Designing a minibinder against L-threonylcarbamoyladenylate synthase

An arginine projects from a strand of the target, L-threonylcarbamoyladenylate synthase from candidate-phyla bacteria, offering a positive charge amid nonpolar side chains. A 69-residue minibinder was mutated against this site, each design being built on the best so far, the incumbent. All structures and outcomes here were predicted by a model, and none was measured.

Target sequence: MRSIPASSQAIDEALAVLQSGGIVAHATETCYGLACDLTNVRAVERIFTVKERPYTSPVNALFHSVEATEEWVEWTEEARALAAAHLPGPLTIILPLRPQRAGSIFPSPSPSPSPMLGIRISPHPIAMELSKRYPKPISTTSANRTSLAEGYSVAEILEQFAGRKAQPDLCIDSGILEFQPPSTIVTFERGTMEIVRQGSVCLELEP

Starting binder: DRYERLRRFLRRRYAPYFDDFDDDFRRFRRYRRERGGDGGRTDEEYYIEYFREYFPQYRDDDEVQEILR

In silico complex, binder last:
């Protein structure tokens, strides 16, 4: 895995890595994340291999705006209100994939009868630039192997993956990140908001 | 023990997310150790704090209350 300091040149190189089906480690407002082209099925399979996770794990995508998500997922008025209040920010909104788009992201046939996509819009400058400039959805997941913690520094990421065959191809070094709680996760799988995990965005608990 | 019972509670409800929750716990525990002078809490004690903070929707759940009794 190569590591380069954050810069406009690092973004250019990362976009080329994504286009070639590679994996980029980069900062977000919560931790370092792993990105790949979500429309490249082999790249998606590599993310699961790098993380040592079953292919049935949820997939989250990094977008630069709610408008950029609209061709991919089905929004409700409740979900839009939530996004308007908290995005960009550490909130993951899980929404149904539009039927015409499900085949573009998952291996064929779809692994779920009702495929869902987690939406992240990160305010971190690197995450924003990658999602803004790459013309297809990119994945986002924490930059760690399963059962090992954190990606708050490049040194930790490099050490965790040292000597591994399955590892990220490029890391954009944004320095040591301060600890942040993870994103809050909500799902609209059943059409209304359900809190999966309460993280950085504090959502009201209904009596 | 309460650590394993709470982990099983979450696994039953959120199987697709369970590995992420375990990663989050390790991150939470590291943070609290590095910034707190809590005197060497057990993993069970850290997990109870983690659970209460990140899954407050289950604060009044009967099974959770029984585990934490």
């Amino acid at each position: 895995m190569r590591s380069i300091p954050a810069s406009s040149q690092a973004i250019d190189e990362a976009l080329a890595v994504l286009q070639s089906g590679g994996i980029v480690a980069h900062a977000t407002e919560t931790c370092y994340g792993l990105a790949c082209d979500l429309t490249n099925v082999r790249a998606v399979e590599r993310i699961f291999t790098v993380k040592e996770r079953p292919y049935t794990s949820p997939v989250n995508a990094l977008f630069h705006s709610v408008e950029a998500t609209e061709e991919w997922v089905e929004w409700t008025e409740e979900a839009r209100a939530l996004a308007a209040a908290h995005l960009p920010g550490p909130l993951t909104i899980i929404l149904p994939l539009r039927p015409q788009r499900a085949g573009s992201i998952f291996p064929s046939p779809s692994p779920s009868p009702s495929p869902m996509l987690g939406i992240r819009i990160s305010p971190h400058p690197i995450a924003m630039e990658l999602s803004k400039r790459y013309p297809k959805p990119i994945s986002t997941t924490s930059a760690n192997r399963t059962s090992l913690a954190e990606g708050y520094s490049v040194a930790e990421i490099l050490e965790q993956f040292a000597g591994r065959k399955a590892q990220p191809d490029l890391c954009i070094d944004s320095g040591i990140l301060e600890f942040q709680p993870p994103s809050t996760i909500v799902t609209f799988e059943r059409g209304t908001m359900e809190i999966v995990r309460q993280g950085s965005v504090c959502l009201e608990l209904e009596p | 023990d309460r650590y394993e019972r709470l982990r099983r509670f979450l696994r039953r409800r959120y199987a697709p997310y369970f590995d992420d929750f375990d990663d989050d716990f390790r991150r939470f525990r590291r943070y609290r150790r590095e910034r707190g002078g809590d005197g060497g809490r057990t993993d069970e004690e850290y997990y109870i704090e983690y659970f209460r903070e990140y899954f407050p929707q289950y604060r009044d759940d009967d099974e959770v209350q029984e585990i934490l009794r």

The binder's first helix initially lay against target Pro58, Ile94 and Val196. Its second helix reached that arginine, Arg197, and the loops bearing Arg53, Asn144 and Phe179, while its third ended beside Gln198.

The first design, Y14L with E53Y, was disfavored by the calculation. Leucine kept the first-helix contact that Tyr14 had made with target Val196, and binder position 53 still only grazed Gln198. Binder Tyr17 moved from Pro58 toward Thr187 and Glu189, but these changes did not clearly explain the loss.

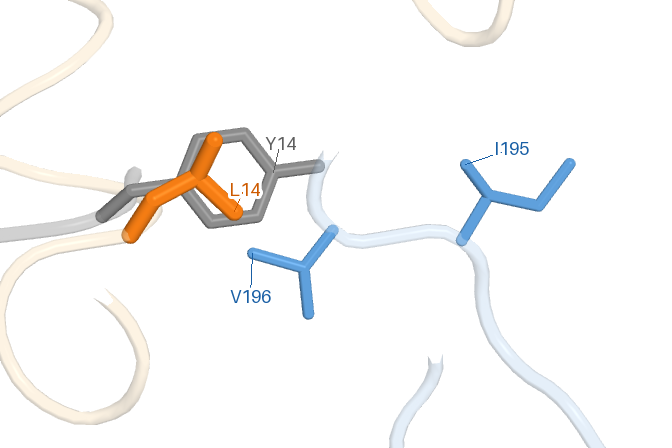
Y14L beside target Ile195 and Val196, with the old side chain gray, the new one orange and target residues blue. Throughout, dashed lines are the polar contacts of just the one model drawn; some don't hold up in repeat predictions, and the text doesn't count them.

D23Y with D24Y left predicted binding about unchanged. These second-helix aspartates had formed salt bridges with target Arg53 and Arg197, respectively. Tyr23 instead lay against Cys31, Ser142 and Asn144, while Tyr24 met Pro182 and Arg197 and hydrogen-bonded to Thr30. Aromatic packing may have offset the lost charges, helped by binder Asp20 switching to Arg197.

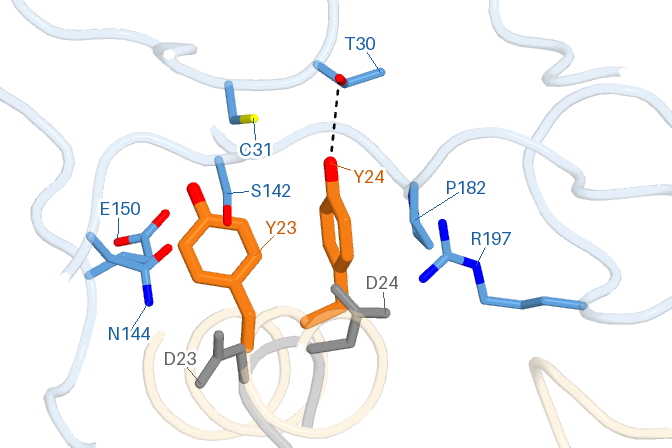
D23Y and D24Y among target Thr30, Cys31, Ser142, Asn144, Pro182 and Arg197.

F21Y with R30Q was strongly disfavored. In the second helix, Phe21 had rested on target Val196 and Arg197, and Arg30 had paired with Glu156. The variant could not be placed reliably, so either the added hydroxyl or the lost charge could have been responsible.

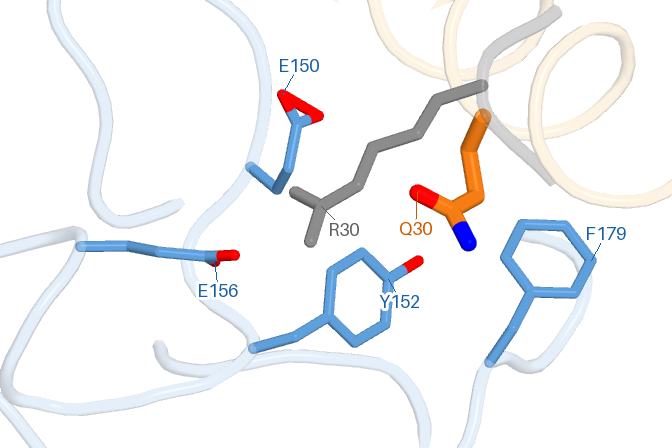
R30Q near target Tyr152 and Glu156, with the variant laid onto the earlier pose.

D19N and F21A together were predicted to impair binding severely. Asn19, in the loop after the first helix, kept its backbone hydrogen bond to target Arg53 and added bonds to Thr56 and Pro58. Ala21 made no lasting contact, suggesting that losing the ring over Val196 and Arg197 was the greater cost.

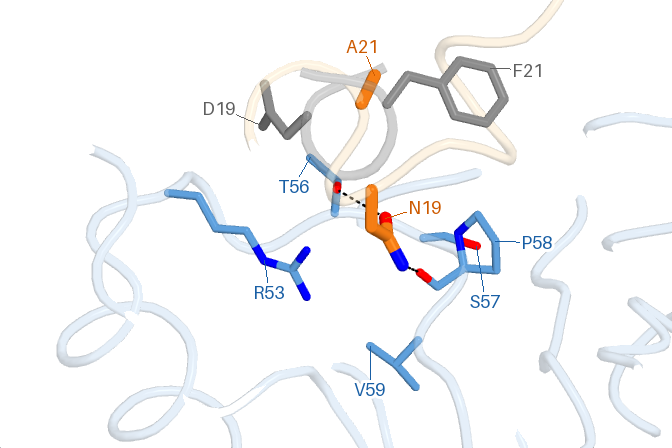
D19N and F21A with target Arg53, Thr56 and Pro58, the old binder laid onto the new pose.

The calculation also strongly disfavored F21Q with Y54F, and gave no dependable binding arrangement. Tyr54, in the third helix, had lain against target Pro182 and Arg197 and lost only its hydroxyl. Replacing the nonpolar ring of Phe21 with an amide seemed the likelier cause.

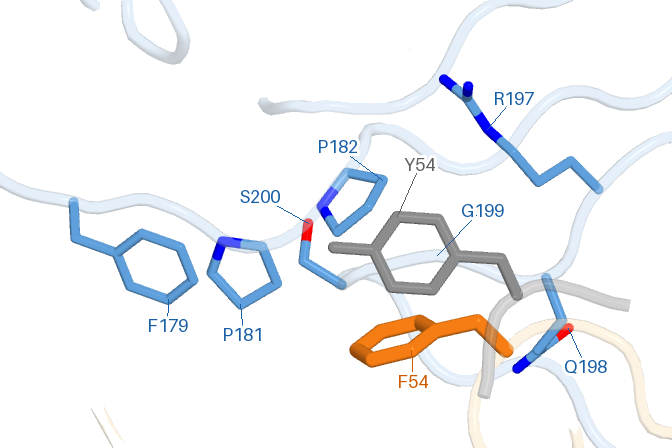
Y54F near target Pro182, Arg197 and Gln198.

Y17L with R26M was computed to be roughly neutral. Tyr17 had spanned target Pro58, Ile94 and Val196, whereas leucine only brushed Val196. In the second helix, Met26 traded the arginine's hydrogen bond to the Ser147 backbone for contact with Ala149. Either both original contacts were dispensable or the mutations offset each other.

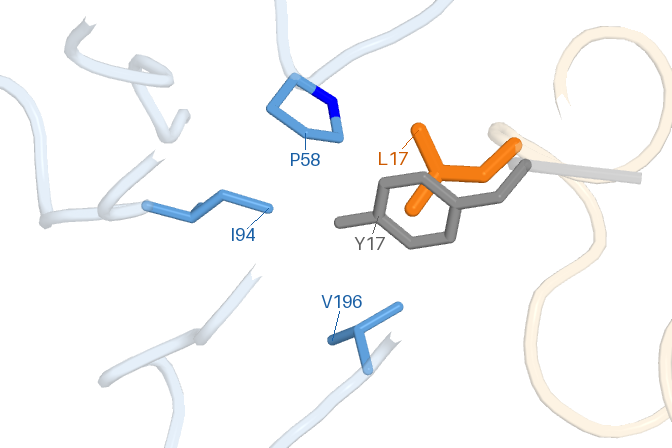
Y17L beside target Pro58, Ile94 and Val196.

Y14F with R27I proved highly unfavorable in the calculation. Phe14 still touched target Val196, but Ile27, in the second helix, lost the arginine's hydrogen bond to Tyr152 and its packing against Tyr152 and Phe179. The binder shifted, and the salt bridges of its Asp23 and Asp24 broke, perhaps because position 27 had helped to locate the helix.

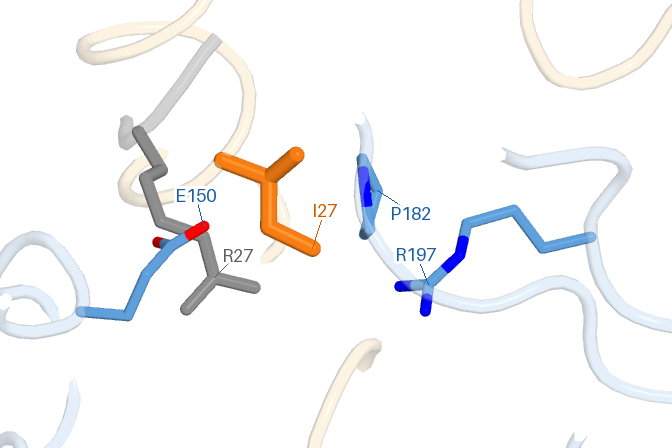
R27I near target Glu150, Pro182 and Arg197, the old binder laid onto the new pose.

For Y17F with R27H, the prediction was a large impairment of binding. Phenylalanine preserved the ring at position 17, while a short, rigid histidine replaced the flexible arginine that had reached target Tyr152. With the variant's placement uncertain, neither mutation could be singled out.

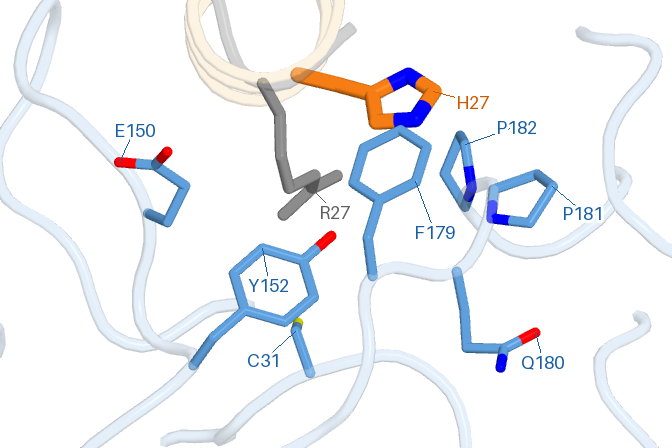
R27H near target Glu150, Tyr152 and Phe179.

D19Y with F28M was neither favored nor disfavored. Tyr19 gave up the aspartate's contacts with target Arg53 and settled against Pro54 and Thr146. Met28, in the second helix, skimmed Phe179, where phenylalanine had made no lasting contact. One set of loop contacts apparently substituted for another.

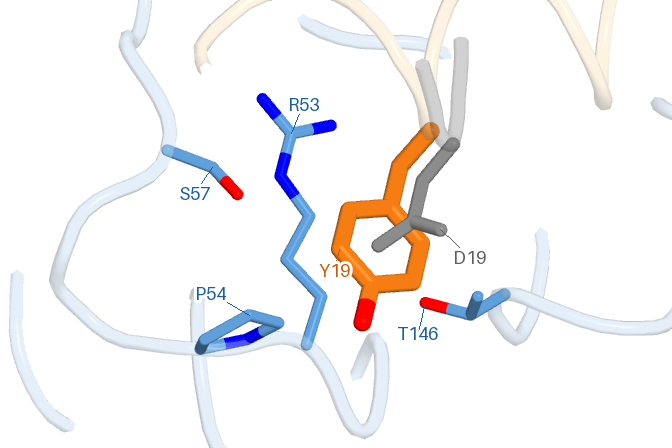
D19Y among target Arg53, Pro54 and Thr146.

R27Y combined with Y54N was computed to be very unfavorable. Tyr27 lay against target Phe179, Pro181 and Pro182 but lost Tyr152. Asn54 retained the backbone hydrogen bond to Gln198 while giving up the ring's packing against Pro182 and Arg197. Either loss could have mattered.

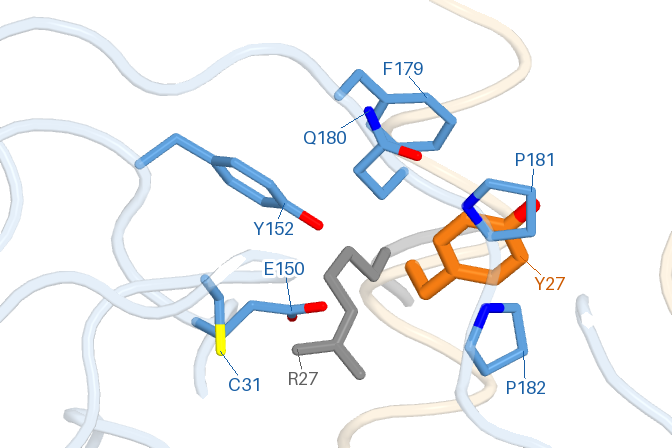
R27Y near target Tyr152, Phe179, Pro181 and Pro182.

Pairing R27Y with Y31F was likewise strongly disfavored. The binder moved, leaving Tyr27 touching only target Pro182 and Phe31 without the second-helix contact that Tyr31 had made with Phe179. The recurrence suggested that a bulky ring fitted poorly at position 27.

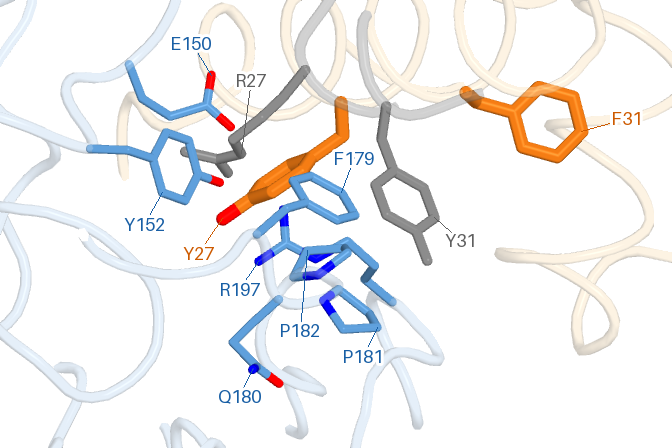
R27Y and Y31F near target Tyr152, Phe179 and Pro182.

Y31H with I48V was favored by the calculation, and this design became the incumbent. The smaller, more polar ring of His31 kept the contact with target Phe179, while binder Arg27 lost its own. Third-helix position 48 made no persistent target contact with either side chain. The contacts did not account for the gain.

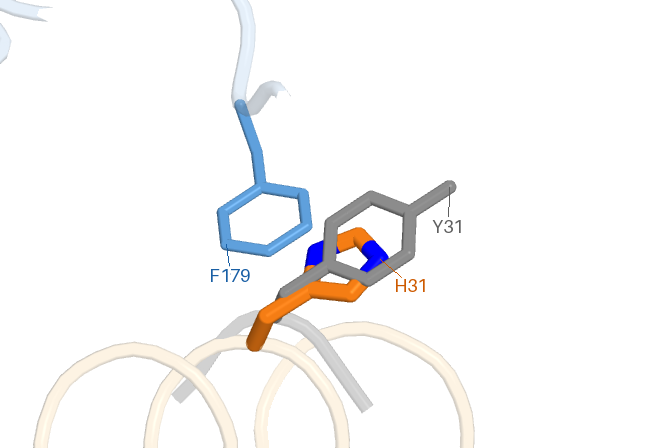
Y31H against target Phe179.

F18L with R27T was predicted to improve binding further, and both mutations were carried forward. Loop position 18 had no stable target contact before or after. The incumbent's Arg27 had rested on target Ala149 and Tyr152, whereas Thr27 touched Tyr152 and Phe179 and hydrogen-bonded to the side chain and backbone of Glu150. A compact side chain with a hydroxyl may have suited this spot better than isoleucine or a ring, although Leu18 could have contributed.

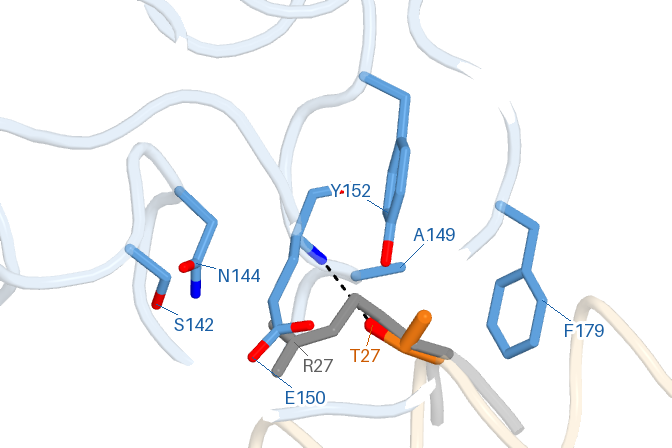
R27T among target Ala149, Glu150, Tyr152 and Phe179.

R26I with Y58N was computed to be favorable and gave the next incumbent. Ile26 lost the arginine's hydrogen bond to the backbone of target Leu148 but stayed against Ser147 and Ala149, small residues that a nonpolar side chain could plausibly cover. Loop position 58 remained without lasting contact, while binder Tyr17 gained Thr187 and a hydrogen bond to Glu189. Credit could not be divided between the mutations.

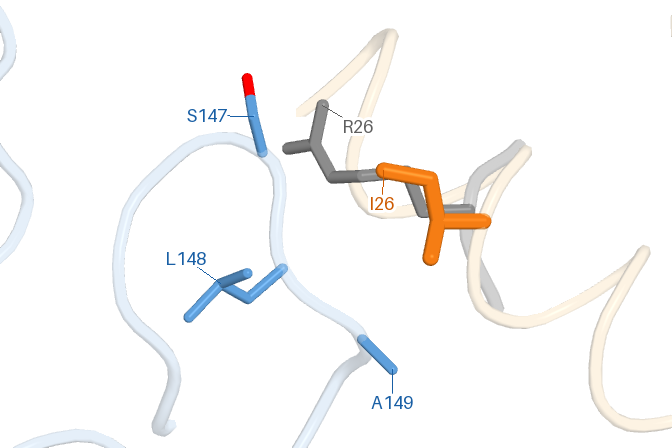
R26I beside target Ser147, Leu148 and Ala149.

D20E with Q57E was predicted to impair binding greatly. Loop residue Asp20 had paired with target Arg197 despite the nearby negative charge of Glu150, and the longer glutamate lost that bridge. Gln57, following the third helix, had hydrogen-bonded to the backbone of Ile195 and Val196. Glutamate, lacking the amide's hydrogen-bond donor, did not. The binder shifted, and its Asp23 lost Arg53 and Asn144.

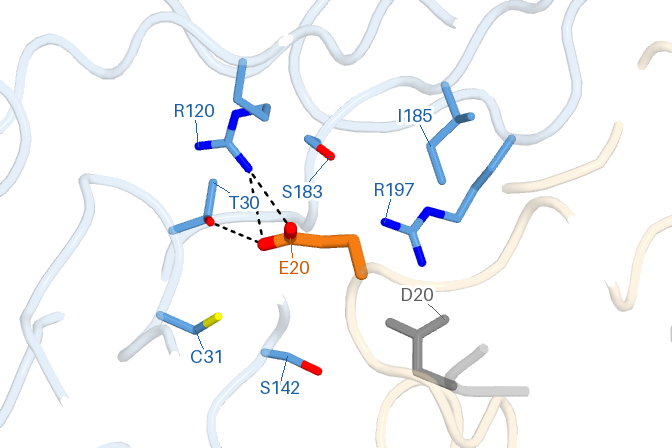
D20E near target Arg120, Ile185 and Arg197, the old binder laid onto the new pose.

D20S with Y54F made little computed difference and was not retained. Ser20 gave up the bridge to target Arg197 but replaced the likely repulsion from Glu150 with a hydrogen bond. Phe54 kept Pro182 and the backbone bond to Gln198, exchanging Arg197 for Gly199. This tolerance pointed toward F21Q in the earlier Y54F pairing, and suggested that the missing bridge alone had not explained the result of D20E with Q57E.

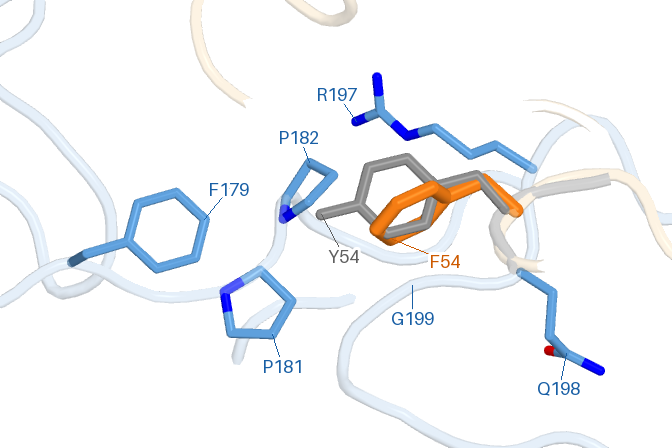
Y54F beside target Pro182, Arg197, Gln198 and Gly199.

The best design was therefore the one that added R26I and Y58N to Y31H, I48V, F18L and R27T. The calculation favored it greatly over the starting binder and modelled its interface with confidence.

Final binder: DRYERLRRFLRRRYAPYLDDFDDDFITFRRHRRERGGDGGRTDEEYYVEYFREYFPQNRDDDEVQEILR

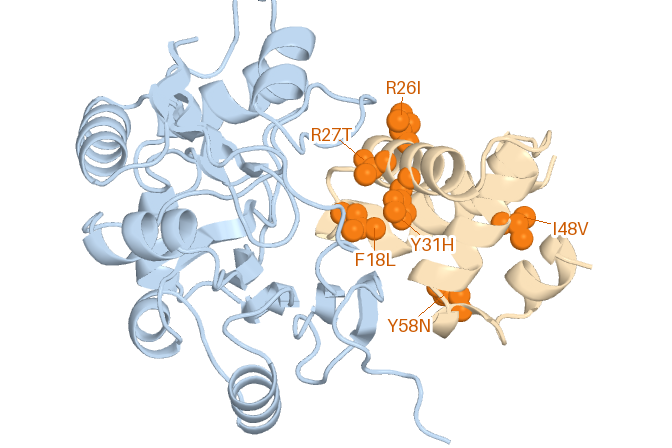
The final complex, with the target pale blue, the binder pale orange and side chains that differ from the start as orange spheres.

The predictions favored a binder that covered target Val196 and Arg197 with nonpolar side chains, supplied by Tyr14, Tyr17, Leu18, Tyr54 and Phe55. They also favored an aromatic ring at position 54 and an amide at 57 facing the target backbone. Phe21 appeared worth keeping, although it was not among the final contacts, since every design that replaced it was strongly disfavored. Binder Asp19 and Asp23 paired with target Arg53, and Asp20 and Asp24 with Arg197, but tyrosine at 19, 23 and 24 and serine at 20 were tolerated.

Along the second helix, the favored pattern was isoleucine at 26 over target Ser147 and Ala149, a small hydroxyl-bearing residue at 27 between Glu150, Tyr152 and Phe179, arginine at 30 facing Glu156, and histidine at 31 against Phe179. Because mutations came in pairs, these preferences remained inferences. The predictions argued most against tyrosine, alanine or glutamine at 21, isoleucine or a ring at 27, and glutamates together at 20 and 57.